# Fitting a minibinder to an Lcl C-terminal domain

How can a helical binder cover a patch of hydrocarbon while satisfying the charged and polar groups around it? Burying nonpolar surface is favorable, but stripping water from a polar group is costly unless a new partner takes its place. A 64-residue minibinder faces this problem on an Lcl C-terminal domain-containing protein from Nitrospinota.

Target sequence: MTDSIRYIEEPSGSITDKKTGLQWLPKDSKQDLGGWKNIQEVLAYIRIMNQVYAGGCSDWRLPNEKEALSLFNPEVVQKDFEGKDIHISPFFVVSCAYRIWTSDVNDEGKHCCLNLRTGEKMYLDKSERENNSTRLVRGKTL

Starting binder: DDWLRRLLQWLMRRMFRNRGNDRLQRLFRRILQRIEKRLLDDVHFSHRSSDDDDDDRRRRRRRR

Predicted structure:
């Protein structure tokens, strides 16, 4: 309901979030490239999407935790790649990954992932792949 | 590489906006996967090469 007026699809395919002023790509890295990604592979995904001007832009980046959390909305639901409920707007492409890397690193050198099914974060080793994807964002960092 | 980037940008502007075209989406995905493989192979290959004789041959070429 309110979420349906929050997002605008640009002619180039990027999604503008009017609440945060951020723009997002409509698919995650698993949807764009197939397979799960560790941190190094996500960095390659960023380079790829910038090189091909995905969404008409070349300044895509990894979201931080706050930005990733802004995608989580318990009042909306769609289905992820396993057919389970995930709390990301249906404005984003269906059958998505549920766990996305962020740019945050803790004191142990582990990297933050946000679970869009639950809104919960966890810290994983940079080499972890299983069920890990990401979503790319651009705009003023929150 | 410049012409490939321009071709992909052209495809992005004309084809990617067509949400209902599964064949174009699959083609685009395969193109991206090809670029990914090249980038990841280059990183892996460079890391190994810097420790071996190939590195020495590259230095000779540069100094000519």
């Amino acid at each position: 309901m309110t979420d349906s007026i929050r997002y605008i699809e640009e002619p180039s395919g990027s999604i503008t979030d009017k609440k945060t002023g951020l723009q997002w790509l409509p698919k995650d890295s698993k949807q764009d490239l197939g397979g799960w990604k560790n941190i190094q592979e996500v960095l390659a995904y960023i380079r790829i999407m910038n090189q091909v001007y995905a969404g008409g832009c070349s300044d895509w980046r990894l979201p931080n935790e706050k930005e990733a959390l802004s995608l989580f909305n318990p009042e909306v639901v769609q289905k992820d790649f396993e057919g389970k409920d995930i709390h990301i707007s249906p404005f984003f492409v269906v059958s998505c990954a549920y766990r996305i890397w962020t740019s945050d690193v803790n004191d142990e050198g582990k990297h933050c992932c946000l679970n869009l099914r639950t809104g919960e974060k966890m810290y994983l080793d940079k080499s972890e792949r299983e069920n890990n994807s990401t979503r790319l964002v651009r705009g003023k960092t929150l | 590489d410049d012409w490939l980037r321009r071709l992909l940008q052209w495809l992005m502007r004309r084809m990617f906006r067509n949400r209902g075209n599964d064949r174009l989406q699959r083609l685009f995905r395969r193109i991206l996967q090809r670029i990914e493989k090249r980038l990841l192979d280059d990183v892996h290959f460079s890391h190994r090469s810097s420790d071996d004789d190939d590195d020495d041959r590259r230095r000779r070429r540069r100094r000519r």

All structures and binding outcomes here are computed rather than measured. Each candidate is compared with the parent sequence, the best design up to that point. Residues belong to the binder unless identified as the target's.

## L8->F + L32->R + Q33->V

What happens when helix 1 gains an aromatic ring, and helix 2 an arginine and a valine?

The candidate underperforms in silico and is dropped. Neither it nor the starting design can be placed reliably on the target, so contacts cannot explain the difference.

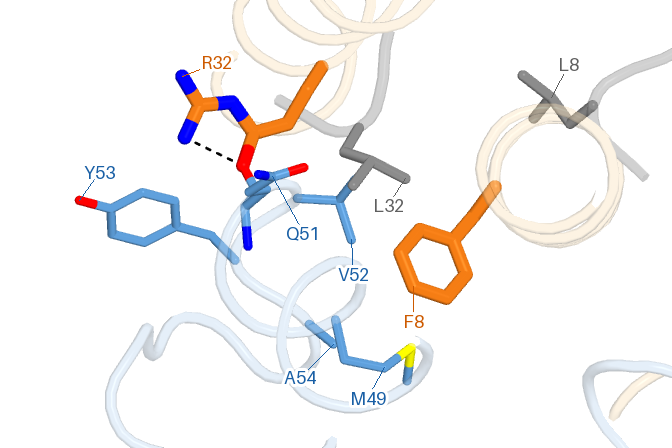
L32->R and L8->F near target M49, Q51 and V52, with the old binder laid onto the new pose, old side chains gray, new ones orange and target residues blue. Dashes in these pictures mark polar contacts in a single prediction; the text goes by what most predictions agree on, which may be fewer bonds.

## Q33->S + E36->V

How does helix 2 respond to a smaller polar residue at 33 and a nonpolar one at 36?

This pair outperforms the parent sequence in silico by a wide margin and is carried forward. A defined binding mode emerges: S33 hydrogen-bonds to the backbone of target L33, while V36 rests against target A44, Y45 and I48. Valine probably suits this hydrophobic patch better than a charged glutamate, although the two contributions cannot be separated.

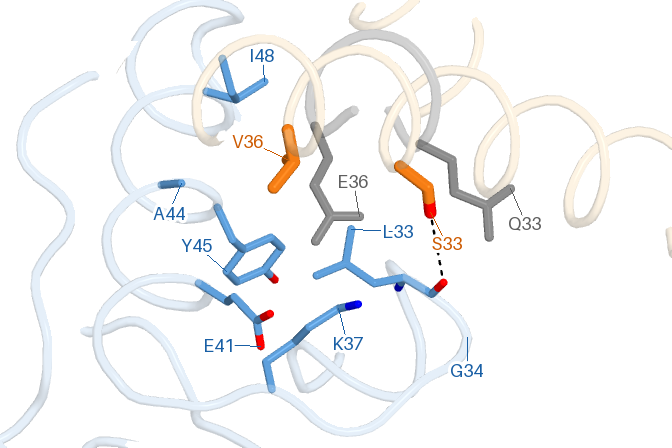
E36->V and Q33->S beside target L33, A44, Y45 and I48.

## V43->D

Does position 43, in helix 3, prefer valine or aspartate?

Aspartate outperforms valine in silico and is kept. V43 only grazes target Q40, whereas D43 forms a salt bridge with target R47. Elsewhere, Q25 gains a hydrogen bond to target K27 and F16 loses contact with target E9. The new polar pairings plausibly account for the gain.

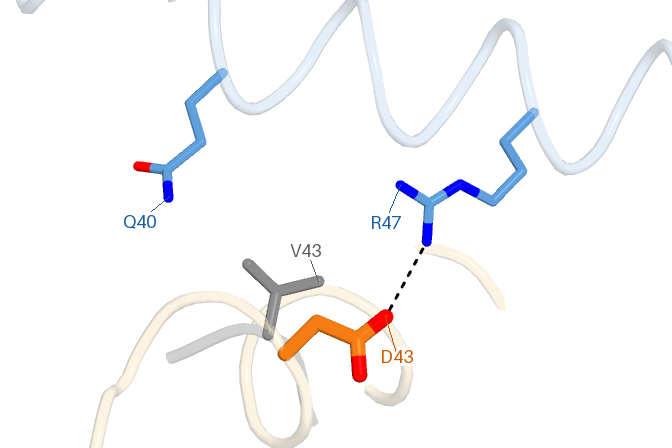
V43->D with target Q40 and R47.

## I35->L

Does side-chain branching matter at position 35 of helix 2?

The two isomers perform about equally in silico, so I35 stays. Both lie against target I48, suggesting that this contact accepts either shape.

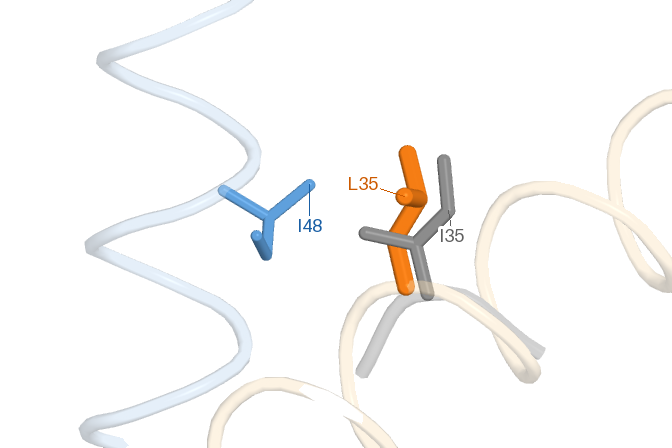
I35->L next to target I48.

## L39->F + H44->K + R58->W

What follows from phenylalanine in helix 2 together with lysine and tryptophan in helix 3?

The combination underperforms in silico and is set aside. F39 touches target A44, R47 and I48, as leucine does. K44 gives up histidine's contact with target Q40, and position 58 has no lasting partner either way. The bridge from D43 to target R47 also disappears, which may contribute, but no single substitution can be blamed.

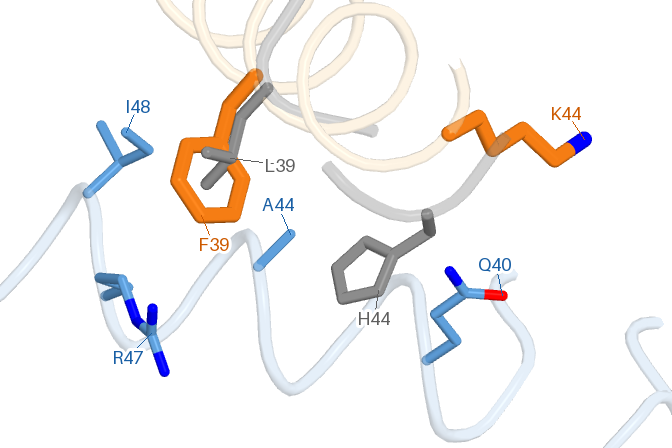
L39->F and H44->K with target Q40, A44, R47 and I48.

## Q9->G + S33->N + L40->F

Suppose helix 1 loses a side chain while two in helix 2 grow: how does the design fare?

It underperforms badly in silico, and the parent sequence stands. G9 retains little of glutamine's contact with target V52, and glycine tends to destabilize helices. N33 preserves the hydrogen bond to the backbone of target L33. F40 still meets target Q40 and E41 but leaves target A44, while V36 separates from target I48. Poorer nonpolar coverage is a likely cause.

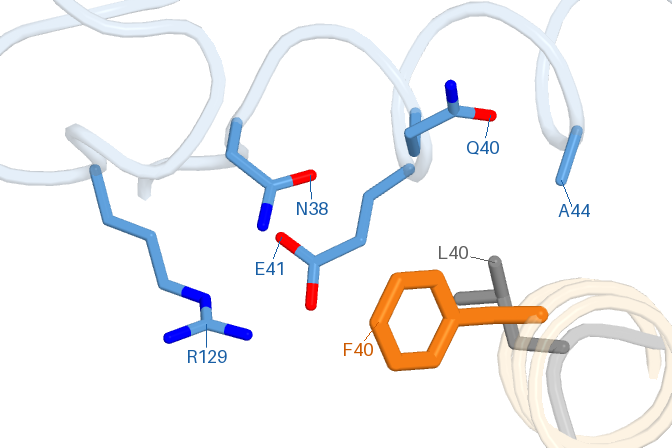
L40->F among target Q40, E41 and A44.

## L8->F

What does phenylalanine at position 8 do on its own?

In silico, it greatly underperforms leucine and is rejected. L8 in helix 1 sits against target V52, but with F8 the binder has no dependable placement. The ring may be too bulky for this spot.

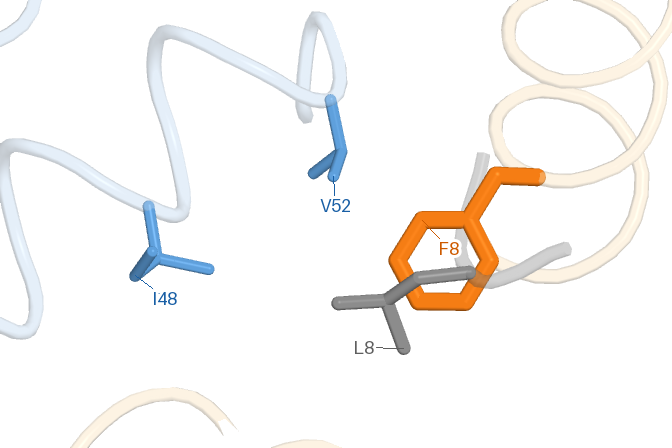
L8->F near target I48 and V52.

## R29->K + S33->L

How does helix 2 take an exchange of basic residues combined with leucine for serine?

The candidate underperforms severely in silico and is discarded. In the parent sequence, R29 hydrogen-bonds to the backbone of target Q31 and lies along target L33 and G34, while S33 bonds to the backbone of target L33. After both substitutions, the binding mode is uncertain. Either change could be responsible.

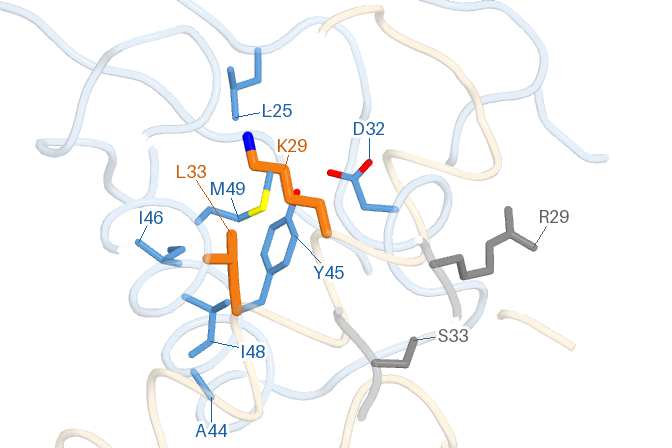
R29->K and S33->L, with the variant laid onto the earlier design's pose, near target D32, Y45, I48 and M49.

## S33->L

What if leucine enters at 33 while R29 is retained?

This too underperforms heavily in silico, so serine remains. Leucine alone is enough to leave the complex ill-defined. Its side chain cannot reproduce serine's hydrogen bond to the backbone of target L33, and its extra bulk may crowd that backbone.

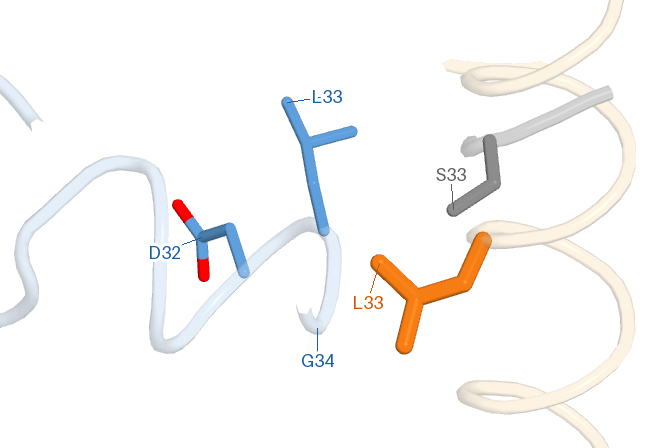
S33->L, with the variant laid onto the earlier design's pose, beside target D32, L33 and G34.

## R5->L + R14->I + H44->N

What comes of making two arginines in helix 1 aliphatic and placing asparagine in helix 3?

The trio outperforms the parent sequence in silico, and all three are adopted. L5 gives up arginine's hydrogen bond to the backbone of target Q51 but touches both target Q51 and V52. Position 14 has no persistent contact before or after, and N44 loses histidine's contact with target Q40.

Meanwhile, Q9 takes over bonding to the backbone of target Q51, and F45 settles against target L43 and A44. This added coverage may outweigh the accompanying loss of the salt bridge from D43 to target R47, though credit belongs to the set.

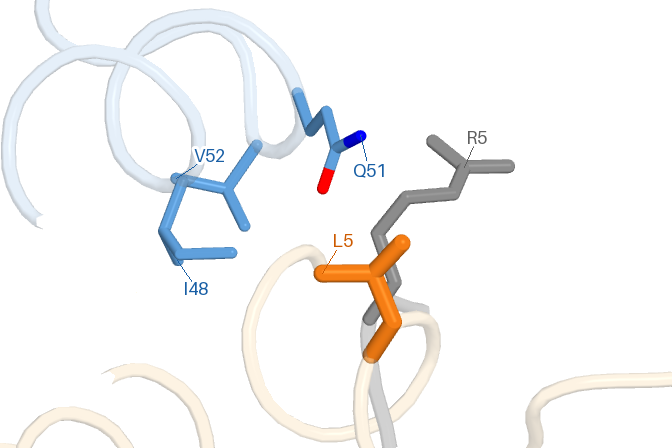
R5->L with target I48, Q51 and V52.

## L32->K + S33->I + S49->Y

How do lysine and isoleucine in helix 2 fare alongside tyrosine in helix 3?

Together they underperform sharply in silico and are dropped. L32 nestles among target D32, L33, Y45, I48 and M49, whereas K32 offers only a salt bridge to target D32. I33 touches target L33 without serine's hydrogen bond, and Y49 loses a faint contact with target Q40.

The binder shifts, bringing R29 near the like-charged target K27 and breaking the salt bridge from R19 to target E9. Lost burial at 32 and added bulk at 33 are both plausible causes.

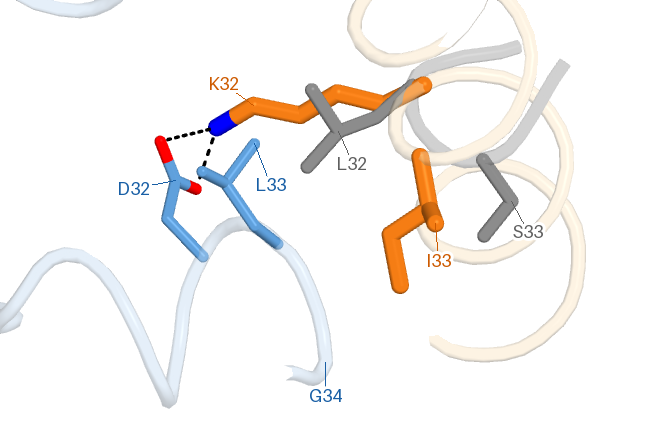
L32->K and S33->I by target D32, L33 and G34, with the old binder laid onto the new pose.

## F28->Y + I35->L

What does a hydroxyl on the ring at 28 do when paired with leucine at 35?

The result is roughly a tie in silico, and neither helix 2 substitution is kept. F28 only brushes target D32, while Y28 lies against it and forms a hydrogen bond. L35 maintains contact with target I48, and M12 trades target M49 for target V52.

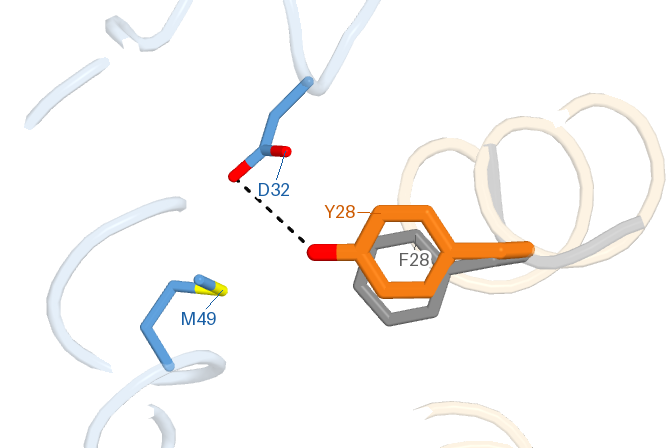
F28->Y beside target D32 and M49.

## F28->Y + R64->Q

How does the same tyrosine behave with glutamine at the C terminus?

Performance in silico is again essentially unchanged, leaving the parent sequence in place. Y28 bonds to target D32, and position 64 has no stable contact in either form. M12 gains target V52, but L32 loses target I48. In both tyrosine candidates, the new bond may merely repay the cost of displacing water.

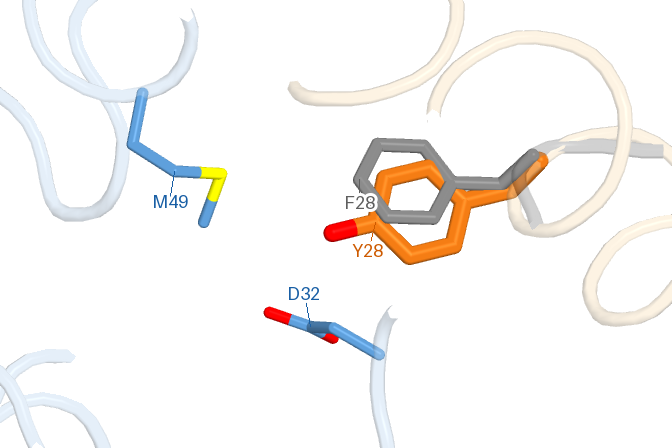
F28->Y in this candidate, with target D32 and M49.

## F16->R

Is an aromatic ring or a positive charge preferred at position 16 of helix 1?

Arginine underperforms in silico, so F16 stays. The ring covers target P11, S12 and G13, whereas R16 contacts only target S12, hydrogen-bonding to its backbone. F45 also comes away from target L43, A44 and R47. The added bond apparently cannot offset these losses.

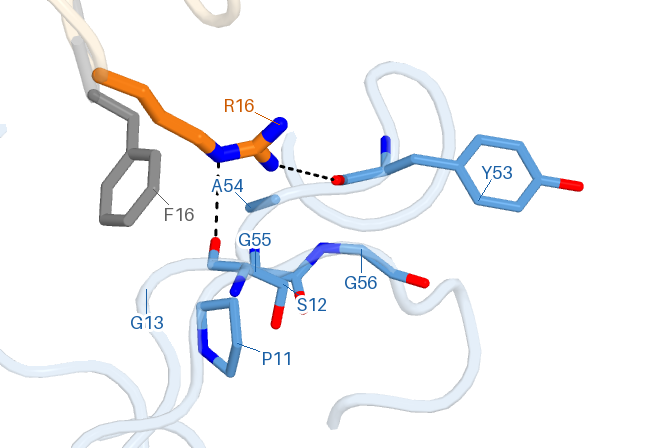
F16->R near target P11, S12 and G13.

## Q9->R

What about arginine at position 9 of the same helix?

It runs about level with glutamine in silico and is not adopted. Both hydrogen-bond to the backbone of target Q51 and lean on target V52, suggesting that reach and a donor group matter more here than charge.

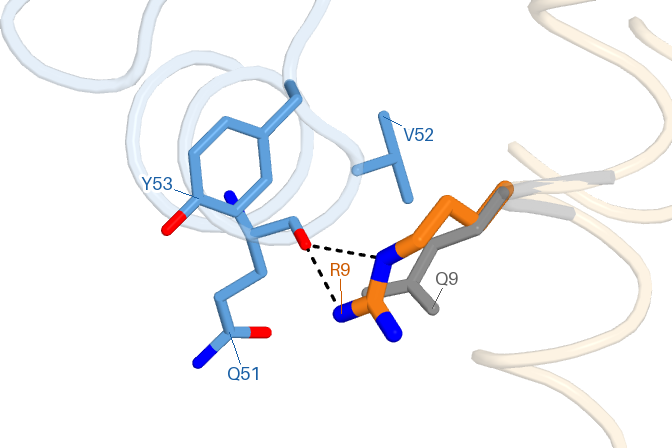
Q9->R with target Q51, V52 and Y53.

## L40->N + F45->V

What results from a polar residue at 40 in helix 2 and a smaller hydrophobe at 45 in helix 3?

The pair underperforms by a large margin in silico and is rejected. N40 gains a hydrogen bond to target Q40 but loses leucine's contact with target A44. V45 no longer reaches target L43, A44 or R47. N44 bonds to target Q40 and D43 regains its bridge to target R47, yet these polar gains seem a poor exchange for the lost packing.

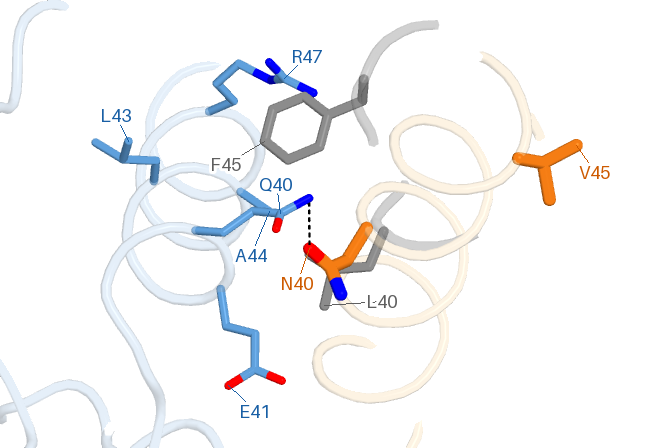
L40->N and F45->V with target Q40, E41, L43, A44 and R47.

## The resulting design

The best design carries R5->L + R14->I + Q33->S + E36->V + V43->D + H44->N. It far outperforms the start in silico, and its interface is predicted with confidence.

Final binder: DDWLLRLLQWLMRIMFRNRGNDRLQRLFRRILSRIVKRLLDDDNFSHRSSDDDDDDRRRRRRRR

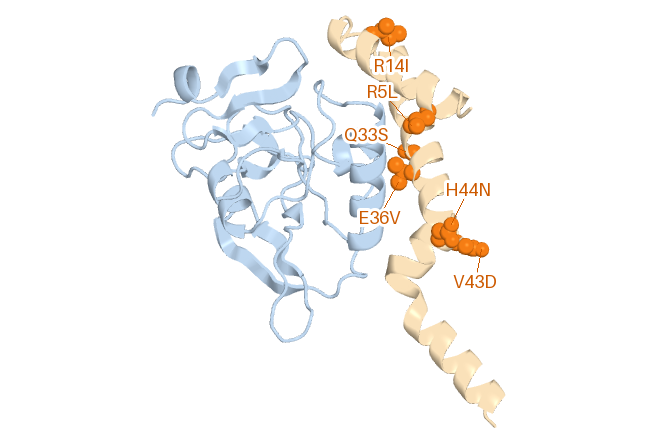
The final complex, with the target pale blue, the binder pale orange and side chains that differ from the start as orange spheres.

## What this target wants from a binder

The predictions favor an aliphatic face on helix 2, where L32, I35, V36, L39 and L40 cover the surface around target A44, Y45 and I48. In helix 1, L5 and L8 meet target V52, and M12 meets target M49 and A54. Aromatic rings are favored at 16, over target P11 to G13, and probably at 45, against target L43, A44 and R47.

Polar residues complete the modelled interface. A small hydrogen-bonding residue at 33 and long donors at 9 and 29 engage the target backbone, while R19 pairs with target E9 and Q25 with target K27.

The predictions argue against phenylalanine at 8, arginine at 16 and leucine at 33. Combined substitutions also cast doubt on charge at 32 and on uncovering target A44. Conservative changes at 28 and 35 appear tolerated, but candidates that trade broad nonpolar contact for a hydrogen bond or salt bridge are predicted to bind less well.